The target was translation initiation factor IF-1 from Mycoplasmatota.

Target sequence: MDNQNKILLGGIVRKIQGGGVVMVELENNTTIACHVSGKMKKYNVHVILGDKVDVEISPYDLTKGRIIKRYIEKPPVSE

Starting minibinder sequence: SIFMAIDRLLEQGDLPNLFRAAKKEINRRGKRASKLRRMFDQLKRNKDRSKSKPVRLVIFVIMRDIRRKIKALQ

In silico complex, binder last:
């Protein structure tokens, strides 16, 4: 079994399109259509524009991703 | 050689097995930075020759993982 054959990439939420579709700009500077994971939906975790996220992509379908983690931390405000 | 196996998987477009084989090879090369670097350089050549976005993405991730492992050895 190779259930860990999943691509993990960081990204930034660039657009929230409705219908559960979230456009994420990945570390390789490409944008992919994503949905939040069922676990995040279960716990009512919502993503917003500009959020840093982790995206899981199956090597069997590289056209879409699944957001599995949302990072709340922002850089400290520097003045 | 592992590079010939990677080239064959790329030619076949078998990205799931390519990703799995590459991750196993990174682990096998372990703490040998020169061998990791050689793998990185070969993958960069493969990526530069490819116009396929899915292929370039998979190779990008593998190269990122190699770079992270090399840095952890320093």
């Amino acid at each position: 079994m190779d259930n860990q054959n999943k691509i993990l990439l960081g990204g930034i939420v660039r657009k929230i399109q409705g219908g559960g579709v979230v456009m994420v700009e990945l570390e390789n500077n490409t944008t992919i259509a994503c949905h939040v994971s069922g676990k995040m939906k279960k716990y009512n975790v919502h993503v917003i524009l500009g959020d840093k996220v982790d995206v899981e992509i199956s090597p069997y379908d590289l056209t879409k991703g699944r957001i599995i983690k949302r990072y709340i931390e922002k850089p400290p405000v520097s003045e | 050689s592992i590079f010939m196996a990677i080239d064959r998987l790329l030619e076949q477009g078998d990205l799931p097995n390519l990703f799995r084989a590459a991750k196993k090879e990174i682990n096998r090369r372990g703490k040998r930075a020169s061998k990791l670097r050689r793998m990185f350089d070969q993958l960069k050549r493969n990526k530069d020759r490819s116009k396929s976005k899915p292929v370039r993405l998979v190779i990008f991730v593998i190269m990122r993982d190699i770079r992270r492992k090399i840095k952890a050895l320093q």

All structures and effects on binding described here were computed predictions, plausible but never measured.

In the first round, following L57R, the binder was predicted to hold the target far less tightly. Leu57, on binder helix 4, had rested against the target's Leu9, whereas the arginine variant could not be placed reliably on the target. A charged group was probably a poor partner for this nonpolar side chain. The starting design remained the parent sequence.

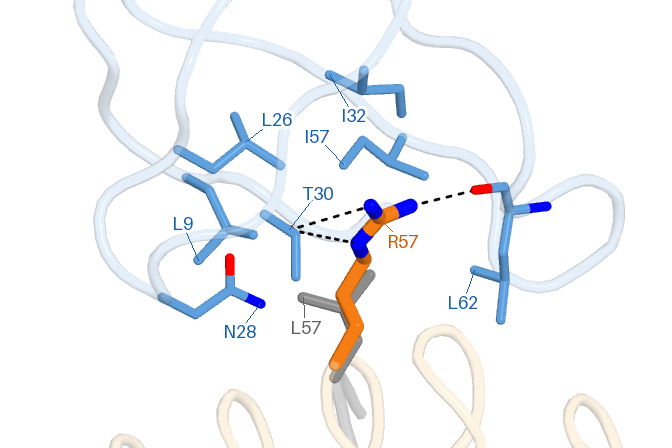
The L57R change, with the old side chain in gray, the new one in orange and target residues, including Leu9 and Leu26, in blue. These views use one predicted model apiece and draw its polar contacts as dashes; the text goes by what most predictions agree on, which may be fewer bonds.

For V58M, the prediction was that binding went up. Val58, on binder helix 4, had met only the target's Leu62, while methionine also reached Ile7 and Pro59. Its longer, flexible side chain presumably covered more of this hydrophobic patch. The variant became the parent sequence.

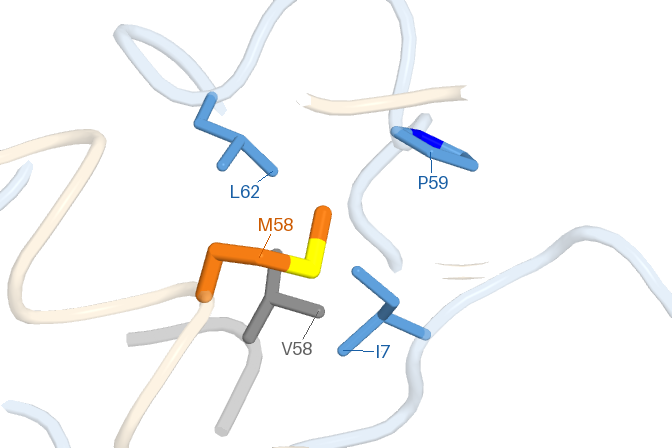
The V58M change beside target residues Ile7, Pro59 and Leu62.

In the third round, F19L appeared to compromise predicted binding severely. Phe19, on binder helix 2, had lain against the target's Ile7 and Pro59, and with leucine no dependable complex emerged. In this sequence background, the smaller side chain may have left too little contact to hold the helix in place. The change was discarded.

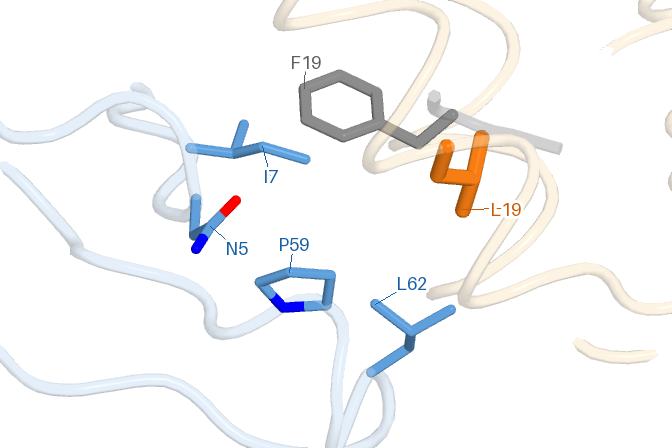
The F19L change near target residues Asn5, Ile7, Pro59 and Leu62.

The K23H/L57W/V61Y variant's modelled engagement with the target likely faded sharply. In the parent sequence, Lys23 on helix 2 had grazed the target's Gln4, while on helix 4 Leu57 had met target Leu9 and Leu26, and Val61 target Ile7 and Leu9. The variant had no well-defined bound position and was dropped. The aromatic rings may have crowded a surface suited to aliphatic side chains, although no single change could be blamed.

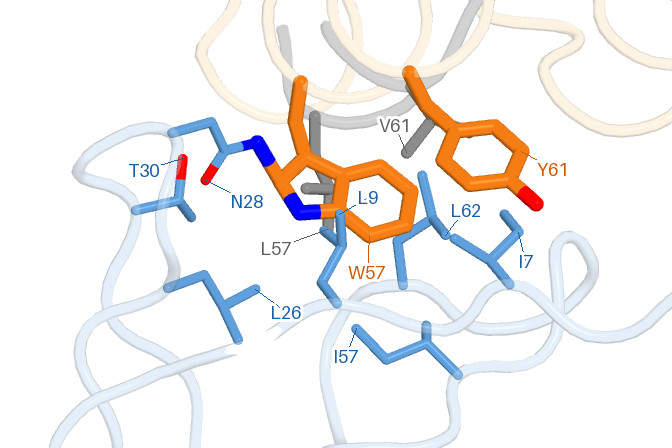
The L57W/V61Y changes among target residues including Ile7, Leu9 and Leu26.

Following L15M/P16Q, both on helix 2, the binder was expected to bind much more weakly. Its Met15 touched the target's Leu62 as leucine had, and its Gln16 kept proline's contact with target Tyr60 while adding a hydrogen bond to it. Elsewhere, binder Arg20 lost its hydrogen bond to that tyrosine, and binder Met58 lost touch with target Pro59. The pair may have shifted the seating of the helices, at a cost the new bond did not repay, and it was not kept.

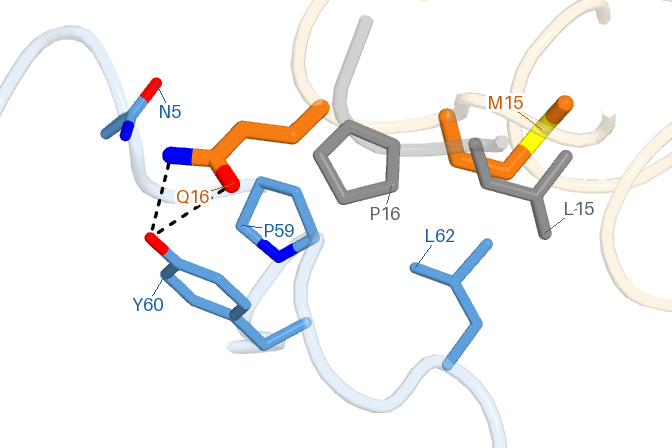
The L15M/P16Q changes with target residues Asn5, Pro59, Tyr60 and Leu62.

The call for P54M/M58A, on helix 4, was that predicted binding fell steeply. Binder Met54 lay against the target's Leu62, as proline had. Binder Ala58, however, only brushed that leucine, where methionine had spanned target Ile7, Pro59 and Leu62. Binder Leu57 gained contact with target Leu62, and binder Arg20 lost its hydrogen bond to target Tyr60. Uncovering the hydrophobic patch seemed the likeliest cause, though neither change was tested alone. The parent sequence stood.

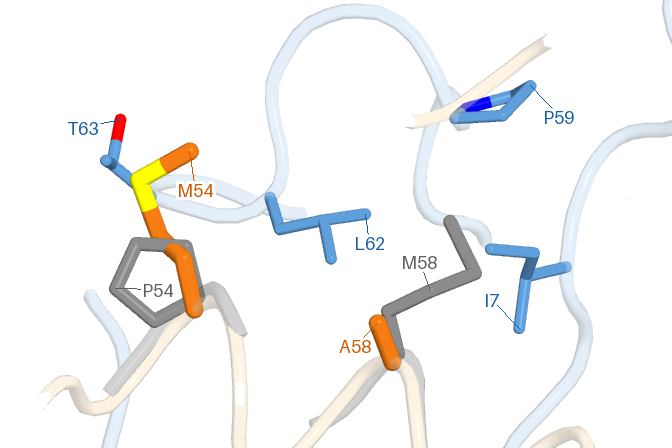
The P54M/M58A changes with target residues Ile7, Pro59, Leu62 and Thr63.

As computed, F19V/R20Y/L57V appeared to impair binding greatly. The binder's Phe19 had contacted target Ile7 and Pro59, its Arg20 had hydrogen-bonded to target Tyr60, and its Leu57 had met target Leu9 and Leu26. No trustworthy arrangement was found for the variant, which was set aside. Shortening nonpolar side chains on both contacting helices plausibly loosened the fit, but the tyrosine's part could not be separated.

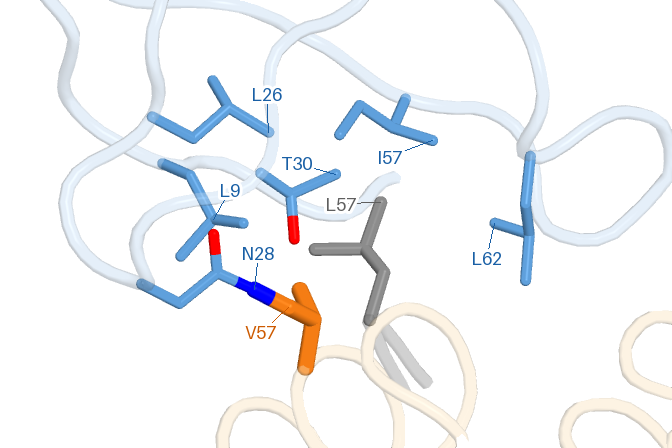
The L57V change near target residues including Leu9, Leu26 and Leu62.

With R20G/P54Y/F60T, predicted engagement likely fell away by a wide margin. Besides the bond from binder Arg20 to target Tyr60, the parent sequence had placed Pro54 against target Leu62, and Phe60, also on helix 4, across target Leu9, Glu27 and Asn28. The variant's placement was too uncertain for its contacts to be read. Glycine could have destabilized helix 2, tyrosine could have been too bulky, or threonine too small to replace the ring. None was retained.

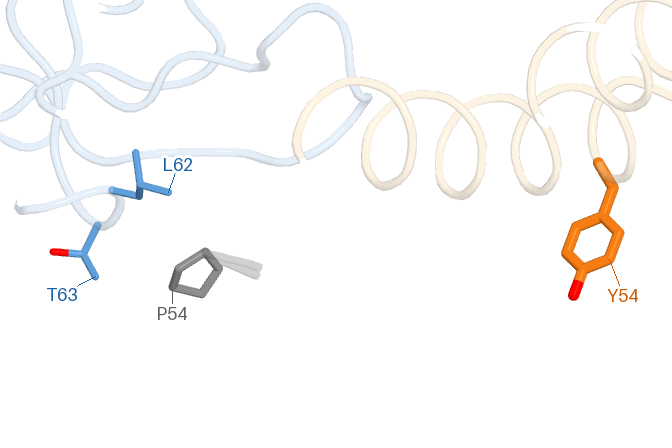
The P54Y change, laid onto the pose of the parent sequence, with target residues Leu62 and Thr63.

Following K23R/K31V, the binder was predicted to bind more tightly. Where its Lys23 had only skimmed the target's Gln4, arginine formed hydrogen bonds to the backbone of Gln4 and Lys6 in that target loop. The guanidinium group offers several donors and is well suited to bridging exposed carbonyls. Binder position 31, in a loop, made no lasting contact as either residue, and binder Leu15 drew back from target Leu62. Arginine was thus the more plausible contributor, though it was not isolated. Both changes entered the parent sequence.

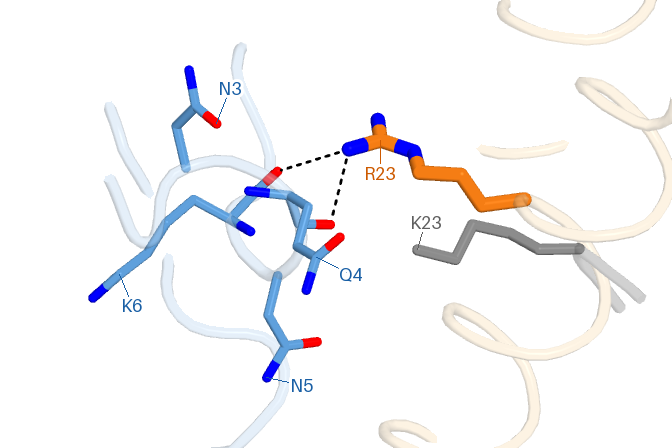
The K23R change beside target residues Asn3, Gln4, Asn5 and Lys6.

For P16W, the verdict was that computed binding went far down. Binder Pro16 had sat against the target's Pro59 and Tyr60. Tryptophan instead met Asn5, Ile7 and Pro59 of the target and hydrogen-bonded to the backbone of the last. Meanwhile, the binder's Phe19 lost target Pro59, its Arg23 lost the bond to target Lys6, and its Leu57 lost target Leu26. The large ring apparently made its contacts at the expense of the wider interface, and proline was kept.

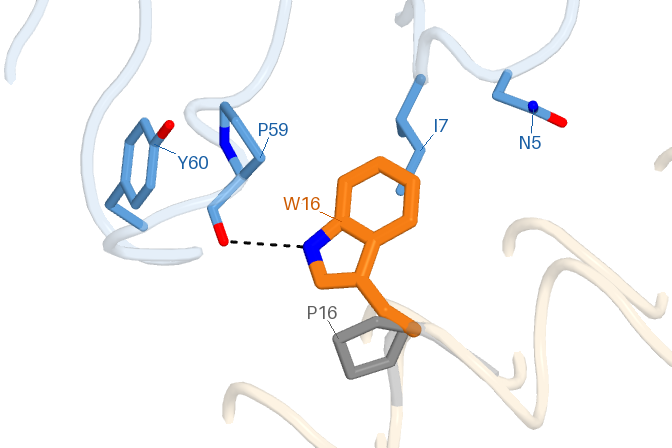
The P16W change with target residues Asn5, Ile7, Pro59 and Tyr60.

In the eleventh round, M4D appeared neutral for predicted binding. Neither methionine nor aspartate at this site on binder helix 1 made persistent contact with the target, which probably explained why the added charge mattered so little. The parent sequence was unchanged.

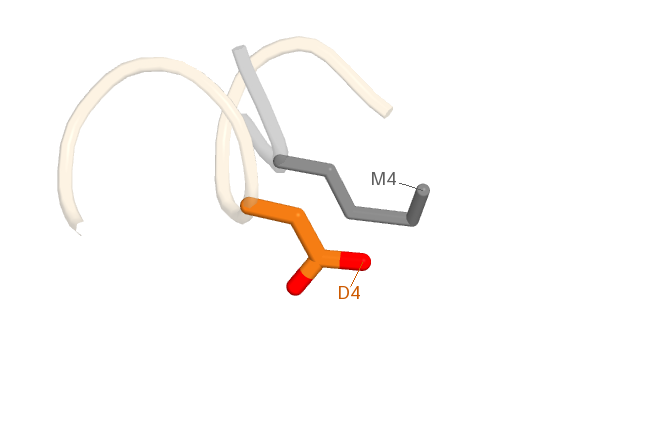
The M4D change, with no target residue close enough to be drawn.

The L15W/P16E/R20F variant's modelled engagement likely weakened greatly. On binder helix 2, Trp15 pressed on target Leu62, which leucine had only grazed, and hydrogen-bonded to the backbone of target Pro59. Binder Phe20 lay on target Pro59 and Tyr60, replacing arginine's faint contacts with Asn5 and Tyr60, and binder Leu57 gained target Leu62. Binder Glu16 kept target Tyr60 but lost proline's contact with Pro59. These mostly added contacts did not explain the decline, although the replacement of binder Pro16 was again a suspect. The variant was rejected.

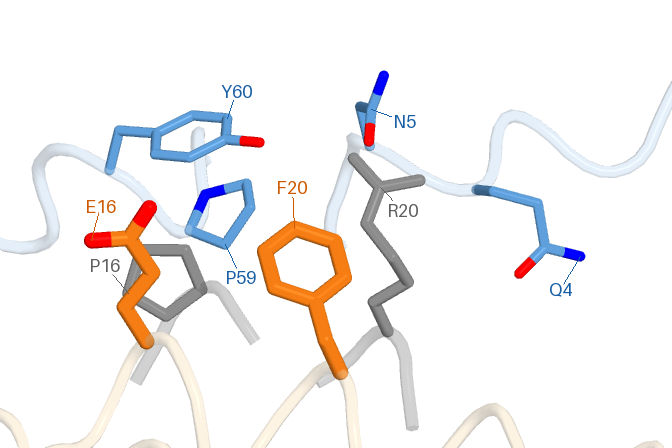
The P16E/R20F changes with target residues Gln4, Asn5, Pro59 and Tyr60.

Following A5E/F19L/P54N, the binder was expected to grip the target more firmly. Its Leu19 retained phenylalanine's contacts with target Asn5, Ile7 and Pro59, though not Lys6. Its Asn54 met target Leu62 as proline had, and position 5 on helix 1 stayed outside the interface. The backbone of binder Pro16 gained a hydrogen bond to target Asn5, while binder Leu57 lost target Leu26. Because F19L alone had fared badly earlier, its effect evidently depended on context, perhaps on binder Arg23 now securing helix 2. No change could be credited individually, and all three joined the parent sequence.

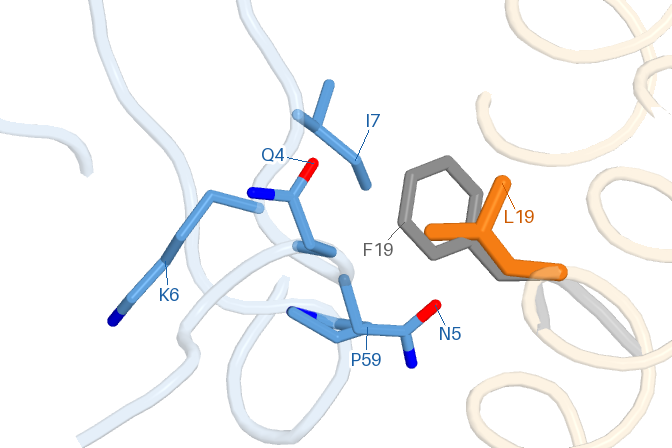
The F19L change with target residues Gln4, Asn5, Lys6, Ile7 and Pro59.

The call for L19E/R23E was that predicted binding dropped heavily. Binder Glu19 kept only a glancing contact with target Pro59, giving up leucine's contacts with Asn5 and Ile7, and binder Glu23 lost arginine's bonds to the target backbone. Binder Pro16 also lost its bond to target Asn5, although binder Leu57 regained target Leu26. A carboxylate neither suits a nonpolar patch nor donates hydrogen bonds to carbonyls, so both changes may have contributed. Neither was carried forward.

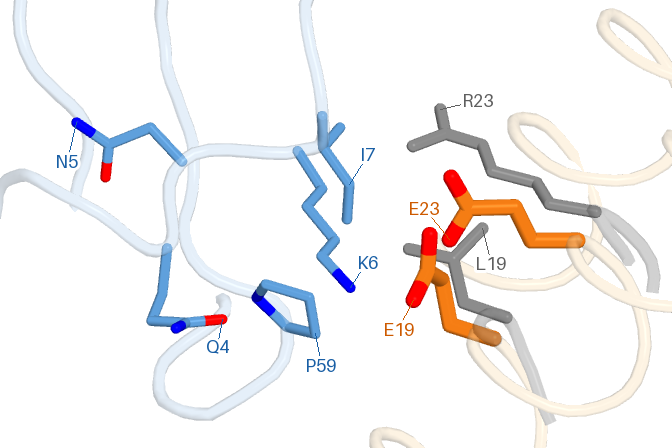
The L19E/R23E changes with target residues Gln4, Asn5, Lys6, Ile7 and Pro59.

As modelled, R20N appeared to leave binding about the same. Binder Arg20 had leaned on target Asn5 and hydrogen-bonded to target Tyr60, whereas asparagine scarcely reached Asn5. The backbone bond from binder Pro16 to target Asn5 also disappeared. These polar links seemed dispensable here, possibly because water could replace them. The parent sequence kept arginine.

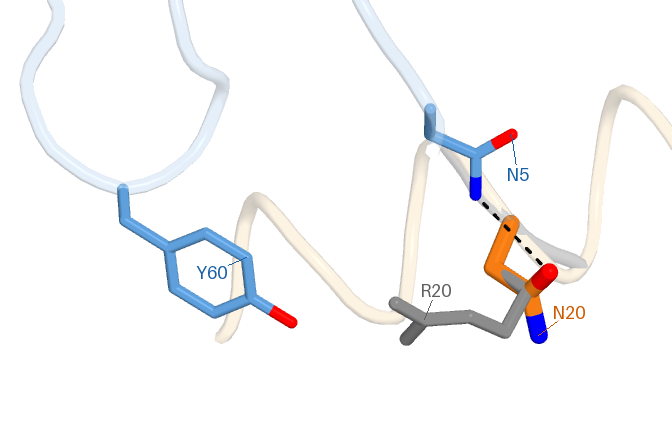
The R20N change beside target residues Asn5 and Tyr60.

The K53G variant's predicted engagement likely remained steady. Lys53, on binder helix 4, had hydrogen-bonded to the backbone of target Thr31, while glycine made no stable contact. Binder Arg23 also lost its bond to target Gln4. Neither bond seemed essential, and the change was not adopted.

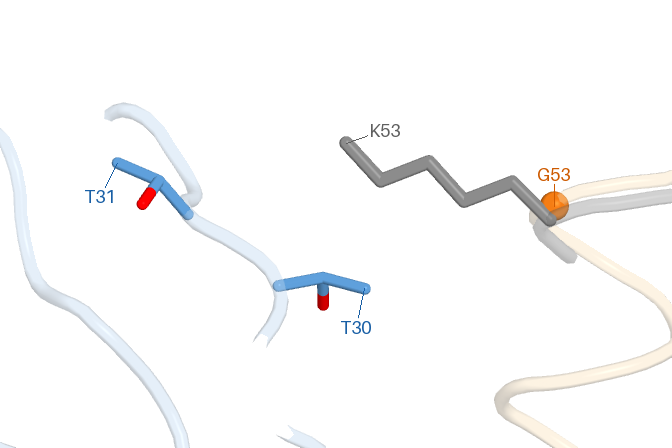
The K53G change beside target residues Thr30 and Thr31.

The best design overall came from the thirteenth round. It carried A5E/F19L/K23R/K31V/P54N/V58M and was predicted to bind far better than the starting design.

Final sequence: SIFMEIDRLLEQGDLPNLLRAARKEINRRGVRASKLRRMFDQLKRNKDRSKSKNVRLMIFVIMRDIRRKIKALQ

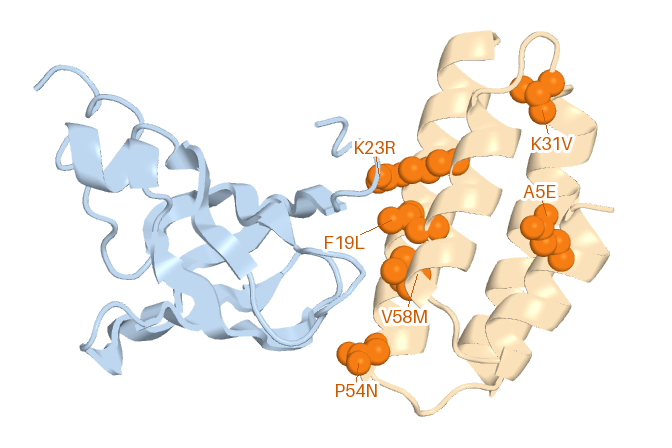
The whole final complex, with the target in pale blue, the binder in pale orange and the side chains that differ from the start as orange spheres.

Taken together, the predictions favored a binder that covered the target's Ile7, Leu9, Pro59 and Leu62 with nonpolar side chains from helices 2 and 4. The clearest preference was for a long, flexible methionine at binder position 58. Around it, the binder's interface rested on a compact Pro16, a hydrophobic residue at 19 whose best size depended on context, an aromatic Phe60 and a small aliphatic Val61. Among polar contacts, the favored designs used Arg23 to reach the backbone of target Gln4 and Lys6. They also kept Arg64, never varied, which bonded to the backbone of target Leu8 and formed a salt bridge with target Glu27. Binder positions 4, 20 and 53 each tolerated a substitution. The predictions disfavored replacing binder Pro16 or Leu57, along with combinations that shrank positions 58 or 60, enlarged position 61, or placed acidic residues at 19 and 23.